# Editing an antibody Fv against an SCP2 domain protein

The starting design is an antibody Fv that the model cannot place with confidence anywhere on its target, an SCP2 domain-containing protein from Acidimicrobiales. All structures and changes in binding here come from computation, not experiment.

Target: MAQFLSEDWIEQAKAIREEYRGKAGDPPHAMKMNLNVKECPDGVGDGGVVEAHIDSTGEEMEMELGHLDSPELTVTLPYDVARSILVEGNPQAGMQAFMSGKIVVTGDMTKLMAMQNGAVDPVQLEIAGKIKDITDA

Starting design: VH: EVQLVESGGGLVQPGGSLRLSCAASGFTIDDYVMHWVRQAPGKGLEWVAYIRLPTDYTYYADSVKGRFTISADTSKNTAYLQMNSLRAEDTAVYYCARTDTIDDAVGMDYWGQGTLVTVSS VL: DIQMTQSPSSLSASVGDRVTITCRASQSGYFYVAWYQQKPGKAPKLLIYSNSRLQSGVPSRFSGSRSGTDFTLTISSLQPEDFATYYCQQDNWGVATFGQGTKVEIK

Backbone model:
């Protein structure tokens, strides 16, 4: 069990995703997205911030620390909101947090809108479940 | 009492411009999503645009993108729709409406009375 | 883009009838539907939000439900004041998509 977005958590999450390399279908929503996770607890991030990115434009989804130089969008959100979306799997939390001003999006919002639609890849559900299982309550 | 009052509608020639206002009372627009929705005579409802406050994030229907601009002045508690390059198919009653972002975020719970825009030679 | 296909486009009914109106989404997804009533010359009025939640002040004879991509508004016993046009509306991150409307007329 590891704290969400700690170094240990990141290493475990990457290891889980690597187990599935080549086994998921193509990412359903191609995007280059930078993340700023603010208000992180002590021991997570640098000065309470984690910078990360998601690149799903290739054959595999890549999630890494740090920002891309030319993202299509940048999403800034509080740590507790990020955990609710990414770990607890609350499908409404993203839209509710955006509509209430807790999530700031710059760039191409249509990339987020697309994520709310379409069929879910069963392999991605399995990955998400394993990541949830390693994450502290 | 929550009220939304639209104004600024009228007759305009094709290619012309018009600015609609939506004055809010009984709440502050700072915490809401403000929408414009139009209804052509005898037709259904068509969503036009929204502005999410306080961050001023905006989004537009494809039919108006590049021609219309939604904005807000929170000091006047008023939302606006600047309509440029107007066409005959923009003829409609224009409503403003709000979505409450504090609770459940779906549904436009208050609407204004509408203001008529007629685009005709 | 999600399209909302509303059916029927019109119907005739008598006071006391059970009336059902359906909106079908063109794709599956994590979105909500609201339902509106509109009388001639008036602004729309919210009846149902978040698929099935009854707006304050709306009579309990109105209900909403979802089954897969089908969203349904039901009026359990039609009243004289319920003759109006009804619209569904899908919400996606604030972007609204309306169905084409269903006119409910006196039989």
């Amino acid at each position: 069990m590891a704290q969400f977005l700690s170094e240990d958590w990141i290493e475990q999450a990457k290891a889980i995703r690597e187990e599935y390399r080549g086994k998921a279908g193509d990412p359903p929503h191609a995007m280059k997205m930078n993340l700023n996770v603010k208000e992180c607890p002590d021991g997570v991030g640098d000065g309470g911030v984690v910078e990360a990115h998601i690149d799903s434009t290739g054959e595999e989804m890549e999630m890494e620390l740090g920002h891309l130089d030319s993202p299509e969008l940048t999403v800034t959100l509080p740590y507790d909101v990020a955990r609710s979306i990414l770990v607890e799997g609350n499908p409404q939390a993203g839209m509710q947090a955006f509509m209430s001003g807790k999530i700031v999006v710059t760039g191409d919002m249509t990339k987020l809108m697309a994520m709310q639609n379409g069929a879910v890849d069963p392999v991605q559900l399995e990955i998400a479940g394993k990541i949830k299982d390693i994450t502290d309550a | 009492e929550v009220q939304l009052v639209e104004s600024g509608g009228g007759l305009v020639q094709p290619g012309g411009s018009l600015r609609l206002s939506c004055a809010a009372s009984g709440f502050t627009i700072d915490d809401y999503v403000m929408h414009w929705v139009r209804q052509a005579p005898g037709k259904g409802l068509e969503w036009v645009a929204y502005i999410r406050l306080p961050t001023d994030y905006t989004y537009y229907a494809d039919s108006v993108k590049g021609r219309f601009t939604i904005s807000a002045d929170t000091s006047k508690n008023t939302a606006y729709l600047q309509m440029n390059s107007l066409r005959a198919e923009d003829t409609a009653v224009y409503y403003c409406a709000r979505t409450d972002t504090i609770d459940d975020a779906v549904g436009m719970d208050y609407w204004g009375q509408g203001t008529l825009v007629t685009v005709s030679s | 883009d999600i399209q909302m296909t509303q059916s029927p486009s019109s119907l005739s009914a008598s006071v006391g009838d059970r009336v059902t109106i359906t909106c079908r989404a063109s794709q599956s997804g994590y979105f909500y539907v609201a339902w509106y009533q509109q009388k001639p010359g008036k602004a729309p009025k919210l009846l149902i939000y978040s698929n099935s939640r009854l707006q304050s002040g709306v009579p309990s004879r109105f209900s909403g439900s979802r089954s897969g991509t089908d969203f349904t508004l039901t009026i359990s016993s039609l009243q004289p004041e319920d003759f109006a046009t009804y619209y569904c509306q899908q919400d996606n991150w604030g972007v609204a998509t309306f169905g084409q409307g269903t006119k409910v007329e006196i039989k």

Residues are numbered sequentially along each chain, not by an antibody scheme. Each step edits the running best, initially the starting design.

Step 1. Heavy-chain Y59→S / light-chain G29→N is inferior by the score. The edits remove a ring from CDR-H2 and add an amide to CDR-L1. Neither version has a reliable pose, so contacts cannot explain the drop.

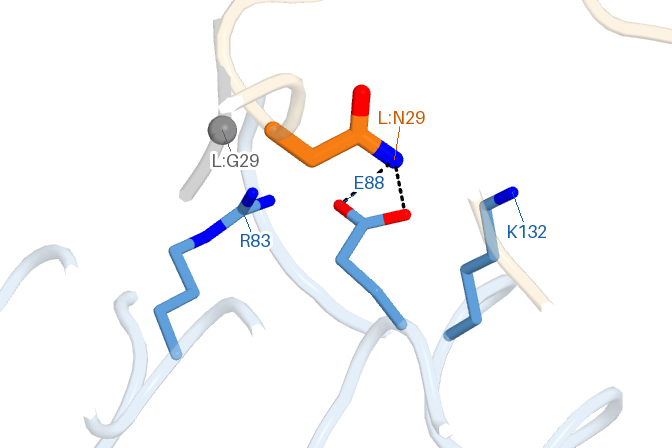
Light-chain G29→N, overlaid near target R83, E88 and K132, with old side chains gray, new ones orange and target residues blue. Throughout, dashed lines are the polar contacts of just the one model drawn; the discussion ignores those that don't recur across predictions.

Step 2. With light-chain G29→M / G94→I, the Fv is less likely to bind, by the model. Hydrophobic side chains replace flexible glycines in CDR-L1 and CDR-L3, but its placement stays uncertain.

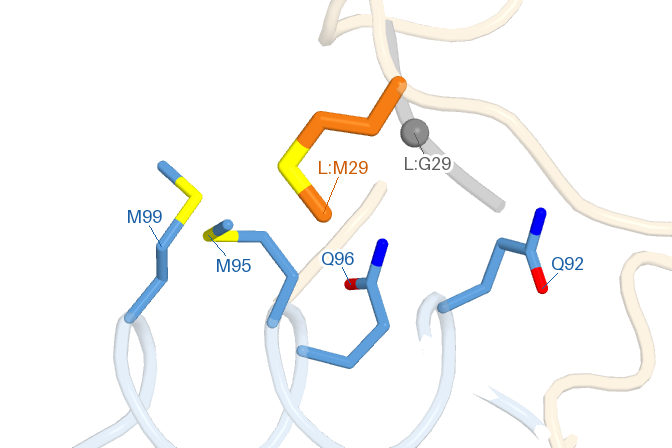
Light-chain G29→M, overlaid near target Q92, M95, Q96 and M99.

Step 3. Light-chain S28→Y / G94→I also proves inferior by the score. It adds bulk to the same two loops without producing a dependable pose.

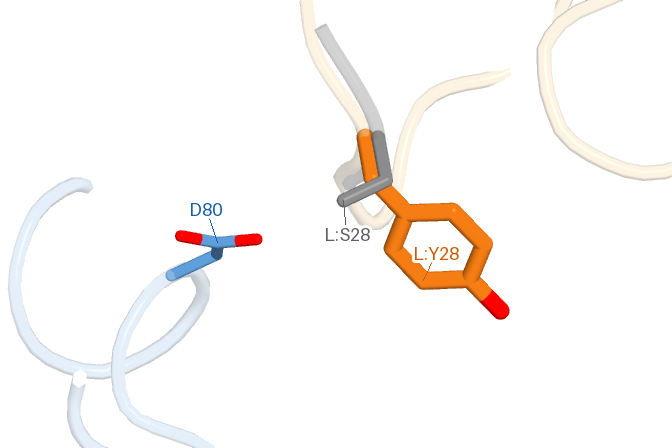
Light-chain S28→Y, overlaid near target D80.

Step 4. Heavy-chain Y59→R / light-chain S28→N makes binding less likely, by the model. CDR-H2 gains a positive charge and CDR-L1 an amide, but neither can be assigned a target partner.

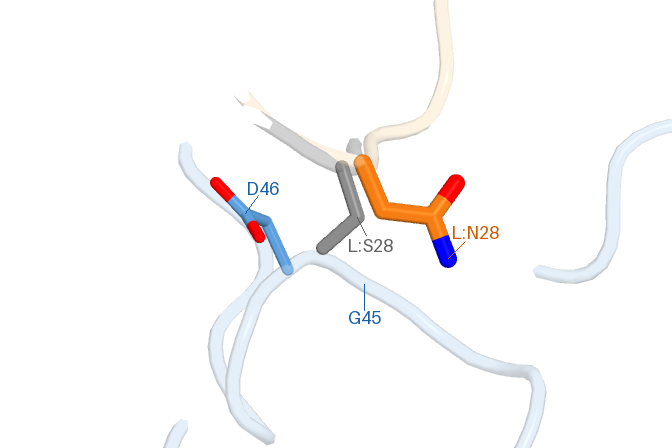
Light-chain S28→N, overlaid near target G45 and D46.

Step 5. Light-chain Y32→T / V95→T scores as inferior. Small polar threonines replace a CDR-L1 ring and a hydrophobic CDR-L3 side chain, and the pose remains unresolved.

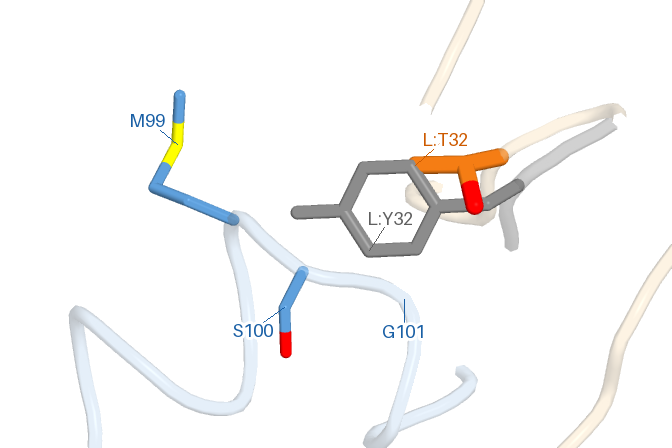
Light-chain Y32→T, overlaid near target M99, S100 and G101.

Step 6. Light-chain F31→Y / G94→D leaves the Fv less likely to bind, by the model. A hydroxyl in CDR-L1 and a carboxylate in CDR-L3 offer new polar groups, yet no trustworthy interface forms.

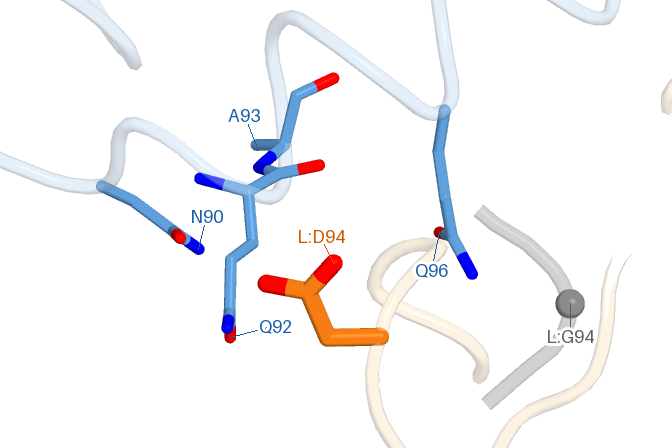
Light-chain G94→D, overlaid near target N90, Q92, A93 and Q96.

Step 7. Heavy-chain Y57→F / light-chain Y32→G is inferior by the score. The CDR-H2 tyrosine loses only its hydroxyl, the CDR-L1 tyrosine its whole side chain. Without a firm pose, their effects cannot be traced.

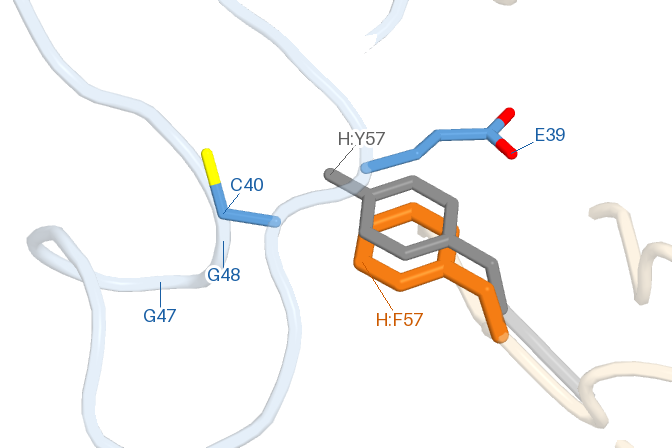
Heavy-chain Y57→F, overlaid near target E39, C40, G47 and G48.

Step 8. For heavy-chain Y57→L / light-chain Y32→N, the model again finds binding less likely. The same two rings give way to an aliphatic side chain and an amide, with the placement still in doubt.

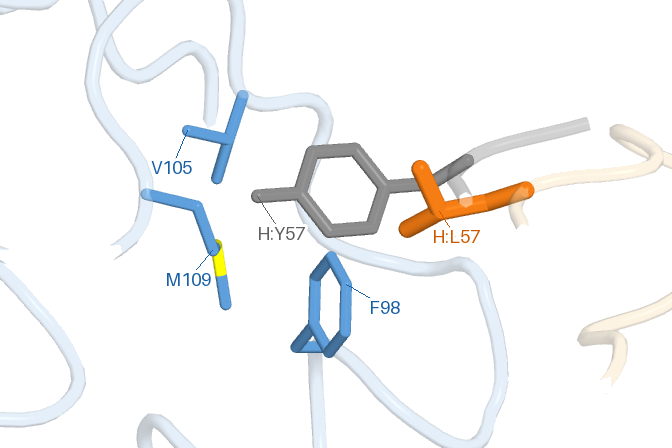
Heavy-chain Y57→L with target F98, V105 and M109.

Step 9. Heavy-chain Y59→N / light-chain Y30→R is inferior by the score. Trading CDR-H2 and CDR-L1 tyrosines for an amide and a cation yields no settled pose. The starting design remains the running best.

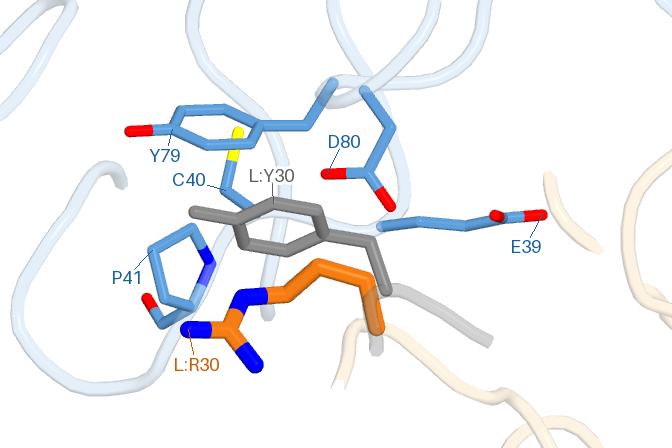
Light-chain Y30→R, overlaid near target E39, C40, P41, Y79 and D80.

Step 10. Heavy-chain D104→E / light-chain S28→Y is superior by the score and becomes the running best. A pose now emerges. In CDR-H3, E104 rests against target Q96, perhaps helped by being one carbon longer than aspartate. Light-chain Y28 forms a backbone-to-backbone hydrogen bond with target G118, which does not itself require a ring. The same tyrosine was part of an inferior pair in step 3, so its companion edit matters, and neither edit here can take sole credit.

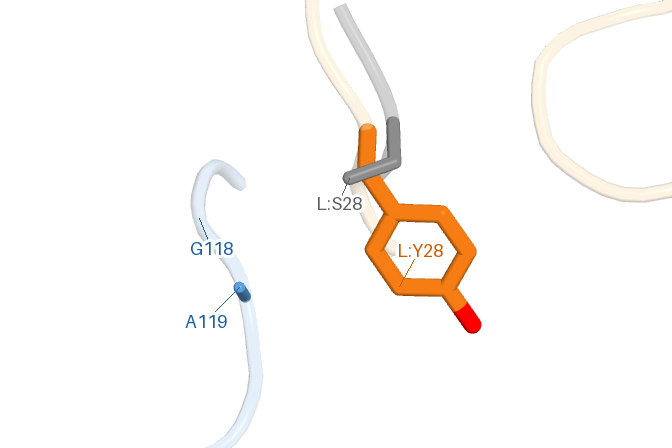
Light-chain S28→Y with target G118 and A119.

Step 11. Light-chain Y28→K / G29→V is far less likely to bind, by the model, and is discarded. Previously Y28 bonded to target G118, while G29 grazed the target's Q116, N117 and G118. Now the pose is uncertain again. A branched valine may crowd this close backbone approach, or lysine may be a poor substitute for the ring.

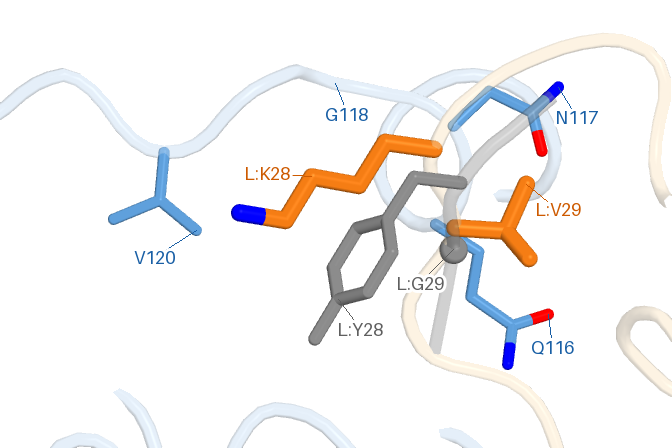
Light-chain Y28→K / G29→V with target Q116, N117, G118 and V120.

Step 12. Heavy-chain Y57→I / E104→S is far inferior by the score. In the running best, Y57 lies against target F98 and M109, and E104 against target Q96. The variant has no reliable pose. Isoleucine lacks a flat aromatic face and serine has little reach, so either contact could have suffered.

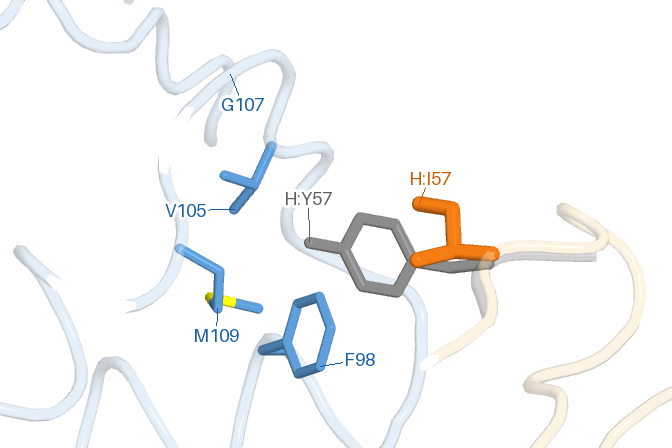
Heavy-chain Y57→I, overlaid near target F98, V105, G107 and M109.

Step 13. Heavy-chain Y57→I / T101→I also makes binding far less likely, by the model. T101, in CDR-H3, had nestled against target M99 and S100. Isoleucine keeps its branching but drops its hydroxyl, and the pose dissolves. Two large losses sharing Y57→I suggest that the ring matters, although that edit is never tested alone.

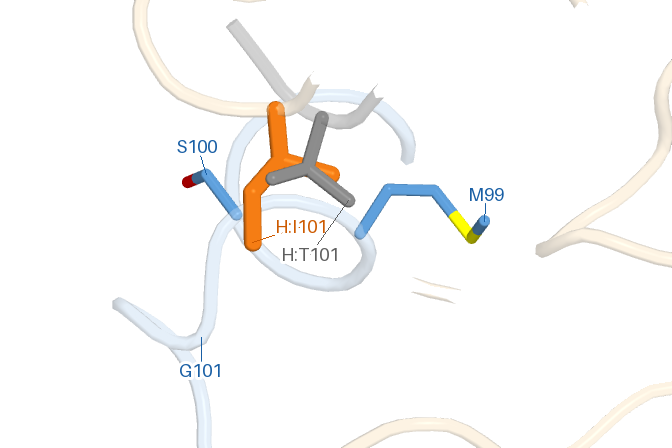
Heavy-chain T101→I with target M99, S100 and G101.

Step 14. Heavy-chain R52→L / V106→L is superior by the score, and both edits are carried forward. In CDR-H2, R52 had packed against target F98 and M99 and hydrogen-bonded to the backbone of target F98 and I103. Leucine keeps the packing and gives up the bonds, plausibly sparing the cost of burying a charge beside hydrophobic residues. Position 106, in CDR-H3, makes no consistent contact before or after. Elsewhere, heavy-chain T55 gains contact with target G101, while heavy-chain T101 and E104 lose target S100 and Q96, respectively. A design can thus improve while shedding hydrogen bonds.

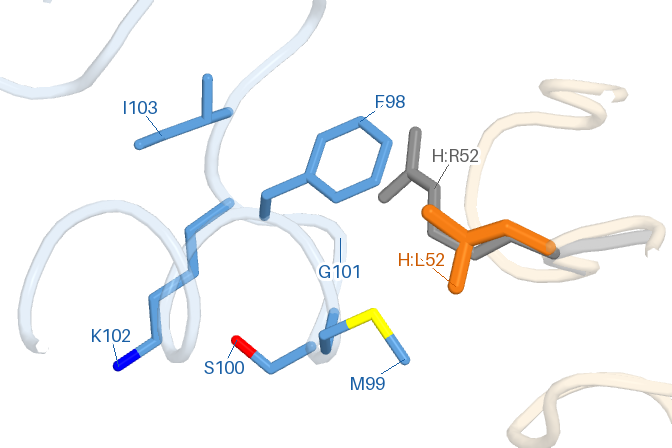
Heavy-chain R52→L with target F98, M99, S100, G101, K102 and I103.

Step 15. With light-chain W93→F / G94→Y, the Fv is far less likely to bind, by the model. In CDR-L3, W93 had covered the target's G94, M95, F98, M109, L112 and M113, while light-chain G94 only brushed target M99. No credible pose survives. Phenylalanine may be too small for this broad hydrophobic patch, or tyrosine too large for the glycine's place. Both edits are dropped.

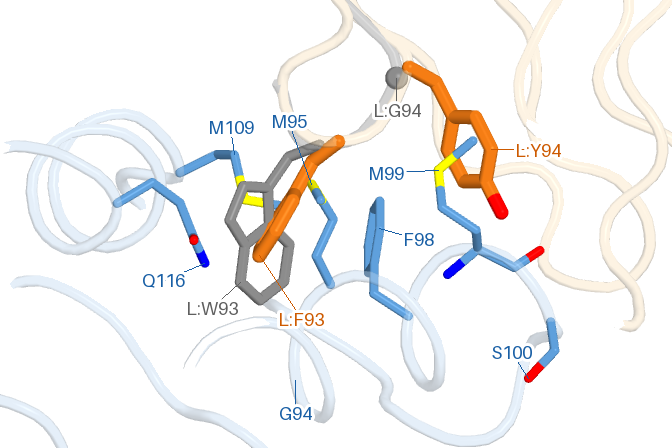
Light-chain W93→F / G94→Y, overlaid near target G94, M95, F98, M99, S100, M109 and Q116.

Step 16. Heavy-chain P54→T / T99→M is superior by the score and is kept. In CDR-H2, threonine skims target S100 and G101 just as proline did. In CDR-H3, the new methionine lightly touches target M99, where threonine had no steady contact. The larger changes are nearby: heavy-chain T101 hydrogen-bonds to the backbone of target M99, heavy-chain L106 packs against that same methionine, and heavy-chain E104 regains target Q96. The pair probably acts indirectly, by reseating CDR-H3.

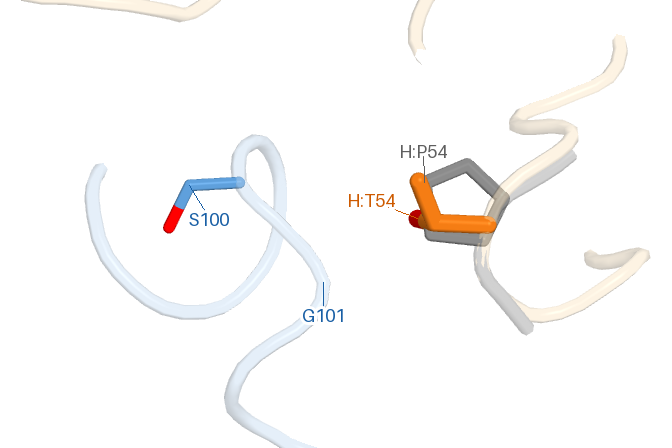
Heavy-chain P54→T with target S100 and G101.

The best design overall carries heavy-chain R52→L / P54→T / T99→M / D104→E / V106→L and light-chain S28→Y. It is far superior to the start by the score, though its predicted interface is only moderately confident.

Final design: VH: EVQLVESGGGLVQPGGSLRLSCAASGFTIDDYVMHWVRQAPGKGLEWVAYILLTTDYTYYADSVKGRFTISADTSKNTAYLQMNSLRAEDTAVYYCARMDTIDEALGMDYWGQGTLVTVSS VL: DIQMTQSPSSLSASVGDRVTITCRASQYGYFYVAWYQQKPGKAPKLLIYSNSRLQSGVPSRFSGSRSGTDFTLTISSLQPEDFATYYCQQDNWGVATFGQGTKVEIK

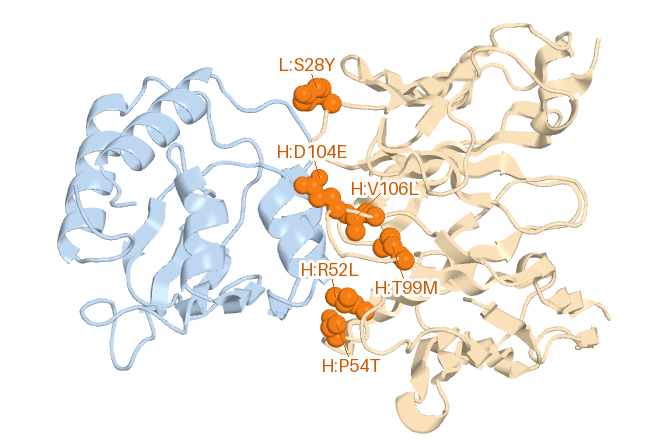
The final complex, with the target pale blue, the binder pale orange and side chains that differ from the start as orange spheres.

The predictions favor a binder that covers the target's methionine-rich helical surface with aromatic and aliphatic side chains. Light-chain W93 supplies a large ring across target M95, F98, M109, L112 and M113, with light-chain V95 also meeting M113. Heavy-chain Y57 lies on target F98 and M109, and heavy-chain Y59 on target M109 and M113. Uncharged heavy-chain L52 and L106 pack against target M99.

Around this patch, the predictions favor hydrogen-bonding groups. Heavy-chain E104 and light-chain Y32 bond to target Q96, while heavy-chain T101 and light-chain N92 reach the target backbone at M99 and M113, respectively. Light-chain Y28 and Y30 hold the target's Q116–V120 stretch through packing and backbone bonds, with Y30 also resting on target P91 and Q92.

The changes to avoid are removing or shrinking the interface rings, shortening heavy-chain E104, stripping the hydroxyl from heavy-chain T101, and enlarging light-chain G29 or G94. Because edits always came in pairs, each preference for a single position remains an inference.